A nanobody against a DUF4440 protein

The target was a DUF4440 domain-containing protein from Bacteroidota. Its binding site combined hydrophobic side chains from helices and strands with loops rich in polar and charged residues.

Target sequence: METEIFNLEKKYWQGMEDHQYETVKNLTHFPCIIAGRNGVQSVDEPSFKKMFESGEGDKIKVLGYLDFISQQPTQETAVTAYIIELLDTKENKSVKCACTSTWIKENDRWLCMLHTETELSSKK

Starting nanobody: QLQLVESGGGLVQAGGSMRLSCAASGTIDFMVMGWHRQAPGKQRELVAKIFGGSTEYDDSVKGRFTISRDNTKNTVYLQMNSLKVEDTAVYYCAAEFAFYYSPTYWGQGTQVTVSS

Predicted starting complex, target first:
Amino acid sequence: METEIFNLEKKYWQGMEDHQYETVKNLTHFPCIIAGRNGVQSVDEPSFKKMFESGEGDKIKVLGYLDFISQQPTQETAVTAYIIELLDTKENKSVKCACTSTWIKENDRWLCMLHTETELSSKK
Amino acid sequence: QLQLVESGGGLVQAGGSMRLSCAASGTIDFMVMGWHRQAPGKQRELVAKIFGGSTEYDDSVKGRFTISRDNTKNTVYLQMNSLKVEDTAVYYCAAEFAFYYSPTYWGQGTQVTVSS
């Protein structure tokens, strides 16, 4: 079940956790479309760099992934959906997000061009 | 790590105006910035938020309050007009990263008291 794209998703999130800008940048198509609880945005590379720098510090940790699914409609296009569980170290609590990503292959490299996140509420 | 410091609160007569400021210790270019308030004995509630060119307001303040930002000064403002006694609360500046999950960063708060 482990696919090349799932390994790229994990690498992307590990780069975010480890605050490794070059790793994350090299997996990102620019502009990248991001949609989540705060709305939608198309982000160019200079804006992405500022975004990354603003999130400095070890504030989240990846706890794991659930329910990974993917489709590869063409040799150069892939879509993913999964649940990620994160530890918010600032509030010392776990958070689950339902995520989707769209990947495009350019010059023999996979790049994420769209990412969505929906924070999941705790069940009562 | 990002720090937020509110200023501009105090005592004001009903019907008056007041401007709150929130200075950030780093760039806010791609942060969702907001103001929340907490009256005594009540839960903290969203008042206004701003991201890029988009703003949102709680219905109770719409038309009276205006959120704005100056990214060159890393500062967000809340202009409060036509103040009412029920606007009395501690006002908190809030920031969160817009693109991926991030924790919310909170300021210490500034007291706004509206006298009748």

All structures and binding outcomes here were computed, and none was measured. Each candidate was made from the incumbent, the best design so far, and compared with it. Mutations always refer to the nanobody, and numbering runs sequentially along each chain, without an antibody scheme.

1. F30A+Y101N removed two aromatic rings. F30 in CDR1 had rested against target S47, K50 and M51, while Y101 in CDR3 had touched target R37, I60, L86 and V95 and hydrogen-bonded to D88. The predicted loss was large. No reliable binding pose emerged, perhaps because the smaller residues left too much surface uncovered.

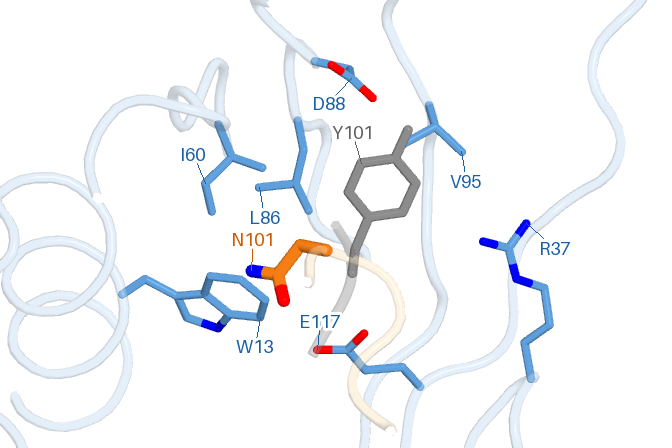
Y101N near target R37, I60, L86 and D88, with the old side chain gray, the new one orange and target residues blue. Only one of the repeated predictions is pictured each time, with dashes for its possible hydrogen bonds; only those that persist from model to model count as bonds in the text.

2. Y100M+Y101N+Y105D replaced three CDR3 tyrosines. Y100 had touched target Y12, W13, M16, H115 and E117, Y101 had bonded to target D88, and Y105 had leaned on target K90. This was predicted to be strongly deleterious. The nanobody could not be placed confidently, and the three effects could not be separated.

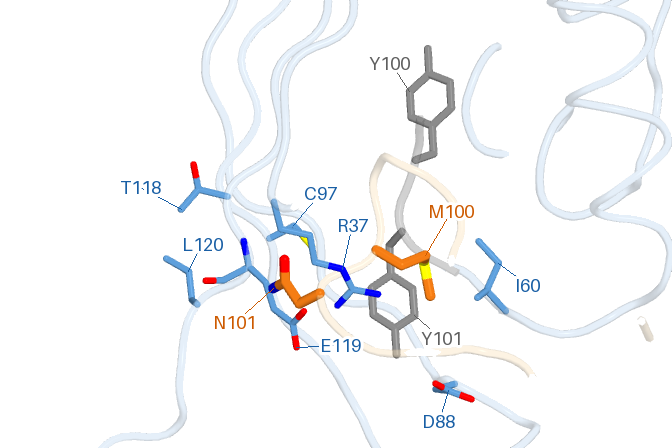
Y101N and Y100M overlaid on the earlier pose, near target R37, I60, D88 and E119.

3. Y101R changed only the tyrosine lying against target R37, I60, L86 and V95. It brought a predicted loss. With no dependable pose, one can only infer that arginine suited neither those hydrophobic neighbors nor the positive R37.

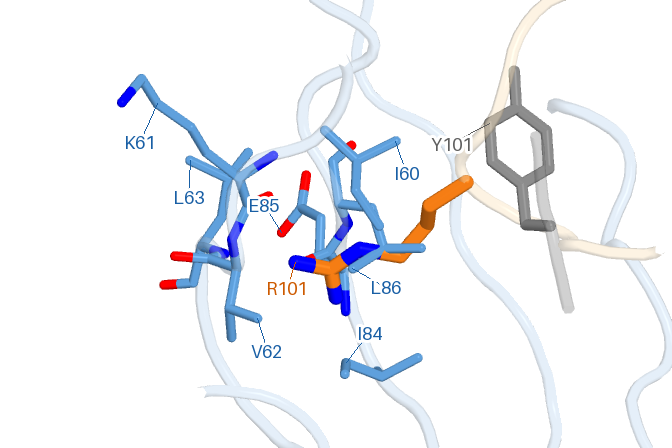
Y101R overlaid on the earlier pose, near target I60, V62, I84 and L86.

4. V32P+F97G altered a valine beside target N38 and a ring against target M51. The pair was predicted to be deleterious, and the pose became uncertain. Proline may have distorted the backbone, or glycine may have loosened CDR3.

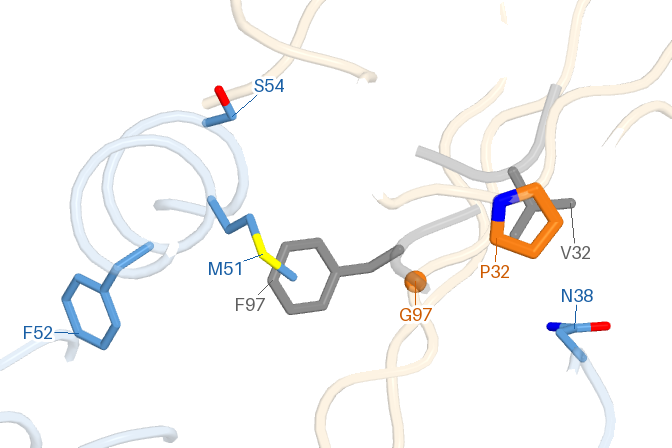
F97G and V32P with target N38, M51, F52 and S54.

5. Y100R replaced the tyrosine nestled against target Y12, W13, M16 and H115. A predicted gain made this the incumbent. Arginine kept contact with Y12 and W13, hydrogen-bonded to H115 and formed a salt bridge with target E9. Its long side chain apparently preserved useful packing while reaching an opposite charge in this background.

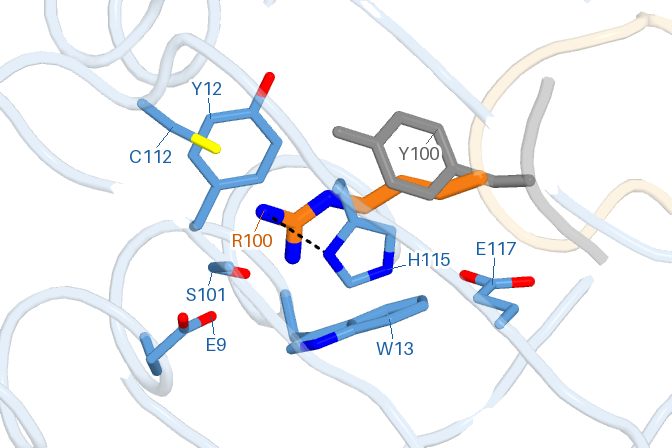
Y100R with target E9, Y12, W13 and H115.

6. A98E put an acid where alanine had made just a backbone hydrogen bond to target Q41. It was predicted to be neutral and was not kept. Glutamate added a hydrogen bond to target N38, possibly offset by the cost of shedding water.

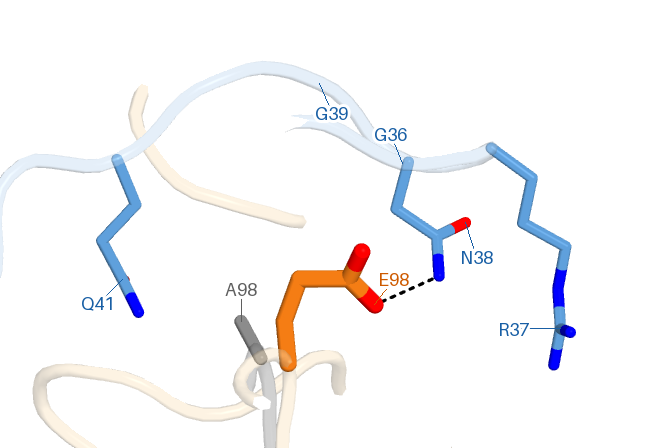
A98E with target G36, R37, N38 and Q41.

7. E96P+F99P put two prolines into CDR3. E96 had formed a salt bridge with target R37 and a hydrogen bond with N38, while F99 had sat among target Y12, M16, I34 and F48. The result was a predicted loss. P96 merely touched N38 and P99 retained only F48, so lost charge pairing, reduced packing or backbone strain could have been responsible.

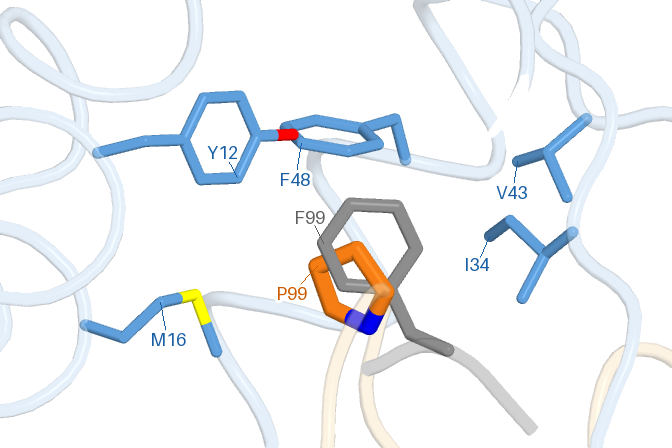
F99P with target Y12, M16, I34 and F48.

8. V32A+F97R+A98E changed the valine beside target N38, the ring over target M51, S54 and G55, and the alanine bonded to target Q41. The combination was predicted to be beneficial and became the incumbent. A32 still touched N38. R97 stayed against M51, hydrogen-bonded to S54 and formed a salt bridge with target D58, while E98 bonded to the target backbone at G36, R37 and N38. Since A98E alone had been neutral, the gain probably required at least one of its companions.

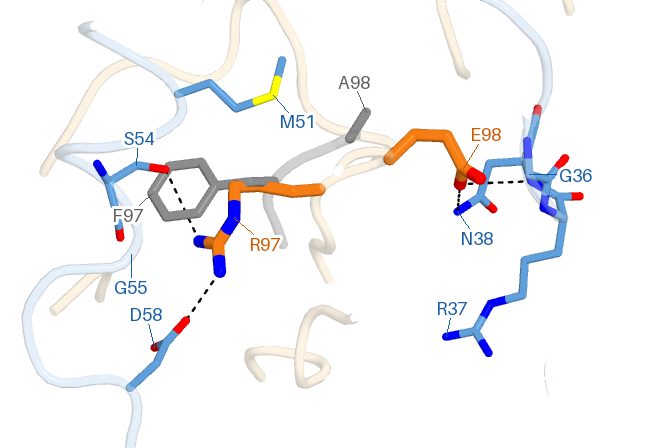
A98E and F97R with target G36, R37, N38, S54 and D58.

9. E96L+F99I+R100H replaced the partners of target R37 and E9, along with the ring against target M16, I34 and F48. A predicted loss followed. L96 only grazed R37 and N38, I99 kept I34 but left M16 and F48, and H100 hydrogen-bonded to target Y12. The new contacts apparently did not make up for the salt bridges and packing given up.

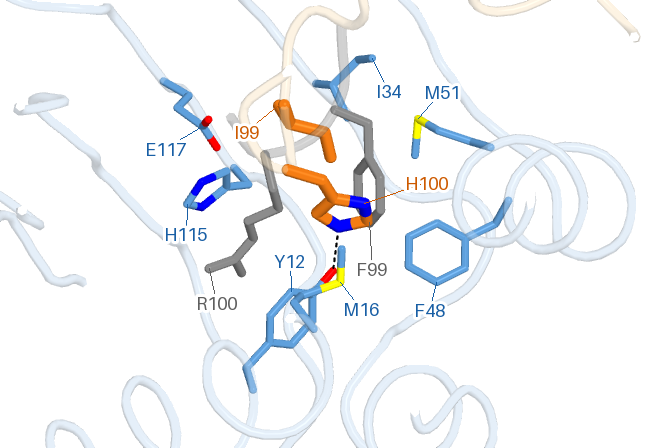
R100H and F99I with target Y12, M16, I34 and F48.

10. A32V+R97W restored valine beside target N38 and replaced the arginine linked to target S54 and D58. This was predicted to be deleterious. Tryptophan settled against target M16, M51 and F52 without those polar links, and the nanobody's E96 lost its salt bridge to target R37. Extra hydrophobic contact seemed a poor trade, although valine may also have contributed.

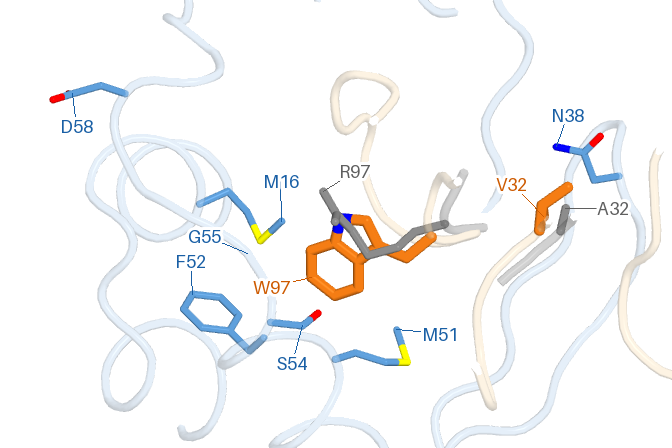
R97W and A32V with target N38, M51, F52 and D58.

11. G53T added a side chain at a CDR2 position with no consistent target contact. Predicted binding was essentially unchanged, and the incumbent stayed. Threonine also made no lasting contact, which likely explained the neutral result.

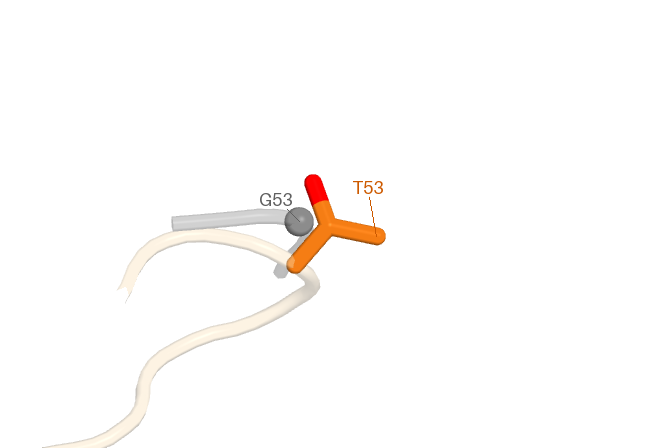
G53T, with no target residue close enough to draw.

12. G53T+R100Y paired that threonine with replacement of the arginine that bridged to target E9. This gave a predicted gain, and both mutations were carried forward. Y100 lay against target Y12, W13, M16 and H115, and the nanobody's F99 now reached target F52. With G53T neutral alone, tyrosine was the likely cause. The reversal from candidate 5 suggested that the preference at position 100 depended on the surrounding mutations.

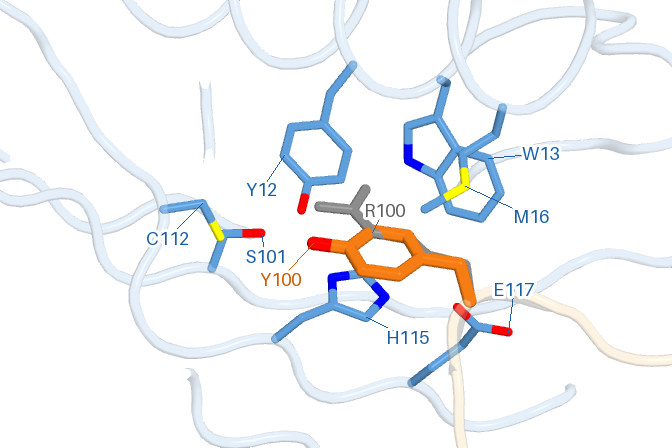
R100Y with target Y12, W13, M16 and H115.

13. E98P+Y100R+P103G changed the glutamate bonded to target G36, R37 and N38, the tyrosine against target W13, and the proline touching target D58. Together they produced a predicted loss. R100 regained target E9, but P98 exchanged its position's hydrogen bonds for contact with target I34 and M51, and G103 hardly reached the target. Losing the polar network plausibly contributed.

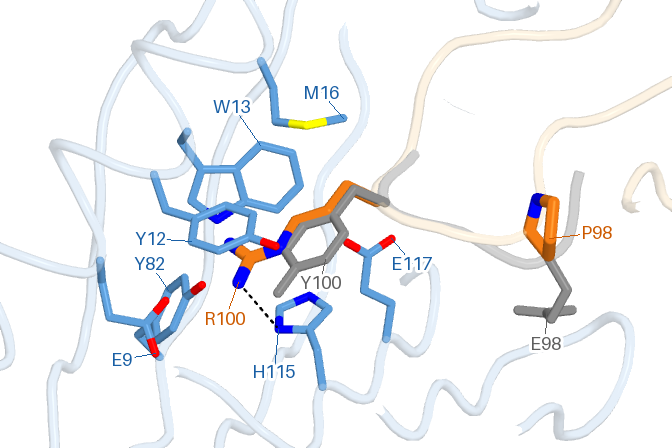
Y100R and E98P with target E9, Y12, W13 and H115.

14. F51Y+T104E added a hydroxyl to the ring against target N38, G39 and Q41, and an acid where threonine had brushed target R37. A large predicted loss resulted, with no trustworthy pose. The hydroxyl might have crowded the target, but no modelled contacts were available to assign a cause.

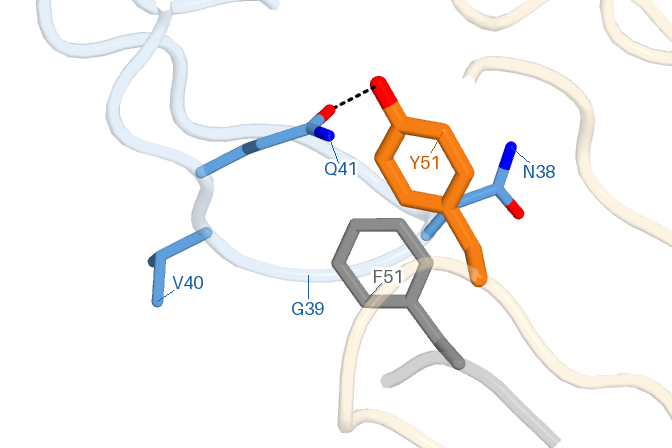
F51Y with target N38, G39, V40 and Q41.

15. E98N+F99M+Y101K altered the glutamate bonded to target N38, the ring among target M16, I34, F48, M51 and F52, and the tyrosine bonded to target D88. The set was predicted to be strongly deleterious. N98 still made hydrogen bonds, but M99 touched only I34. K101 paired with target E119 yet sat near the positive R37, so both repulsion and lost packing may have mattered.

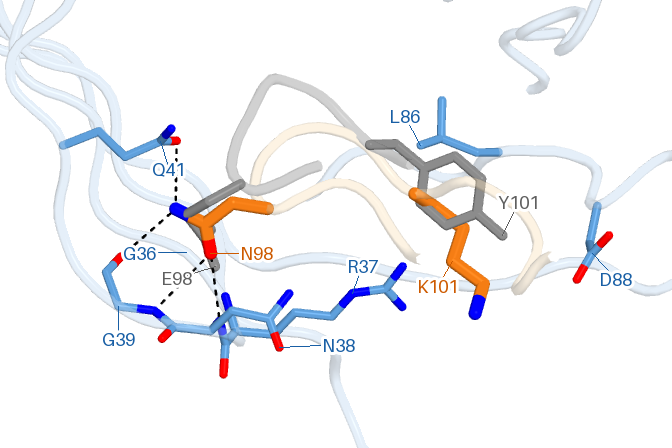
E98N and Y101K with target R37, N38, Q41 and D88.

16. Y100F removed the hydroxyl from the ring against target Y12, W13, M16 and H115. The outcome was a predicted loss. Phenylalanine kept the same neighbors, although the nanobody's Q1 lost a hydrogen bond to target D58. The local contacts did not explain the difference.

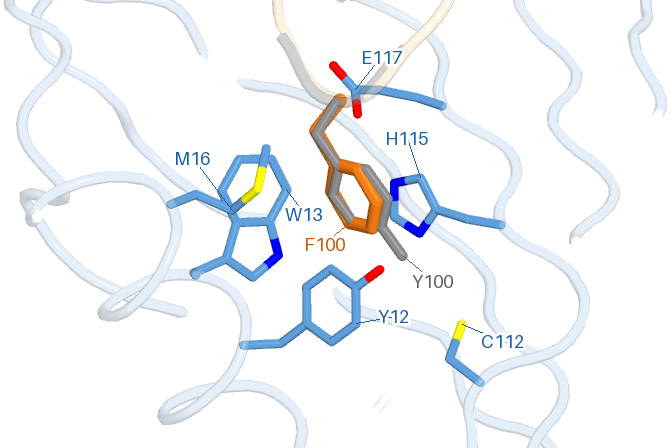
Y100F with target Y12, W13, M16 and H115.

17. E96S+Y100P replaced the acid paired with target R37 and the ring against target Y12 and W13. The candidate showed a large predicted loss and had no convincing pose. Serine could not supply the charge, and proline probably disturbed both packing and loop shape.

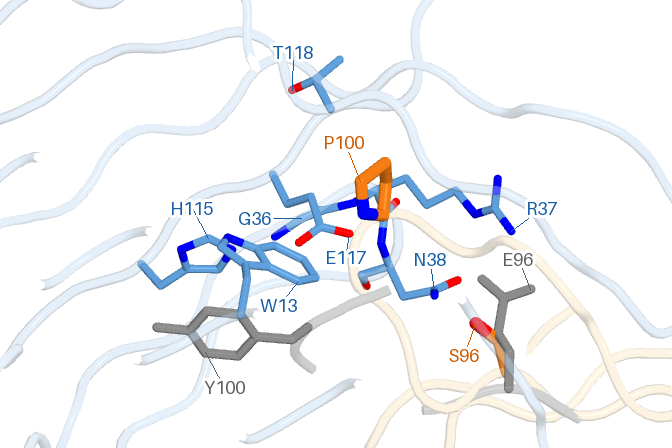
Y100P and E96S overlaid on the earlier pose, near target W13, R37, N38 and H115.

The best design was candidate 12, which differed from the start by V32A+G53T+F97R+A98E. Its predicted gain over the start was large, and its modelled interface was moderately confident.

Final nanobody: QLQLVESGGGLVQAGGSMRLSCAASGTIDFMAMGWHRQAPGKQRELVAKIFGTSTEYDDSVKGRFTISRDNTKNTVYLQMNSLKVEDTAVYYCAAEREFYYSPTYWGQGTQVTVSS

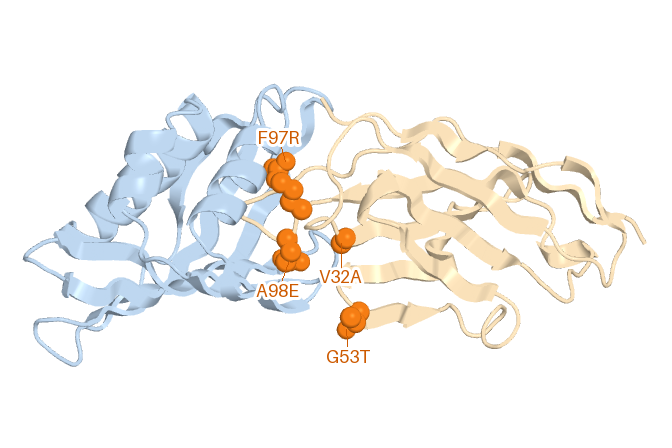
The whole final complex, with the target pale blue, the nanobody pale orange and side chains that differ from the start as orange spheres.

The predictions favored a CDR3 with an aromatic center. The nanobody's F99 covered the hydrophobic patch around target I34 and F48, and Y101 combined packing against target I60 and L86 with a hydrogen bond to D88. Position 100 suited a large side chain with a polar tip against target Y12 and W13. Arginine was preferred in the starting background, but tyrosine beat both arginine and phenylalanine in the final one.

Beside that center, the predictions favored matched polar partners: E96 for target R37, R97 for target S54 and D58, and E98 for the target backbone around N38. The last two were supported as a package with the small A32. The nanobody's F30 and F51 supplied flanking contacts, while T53 had no evident role. The changes to avoid were a positive charge at 101 and, on the evidence of combined mutations only, prolines or glycines introduced into CDR3, removal of the acid at 96, and replacement of the rings at 30, 51 or 99.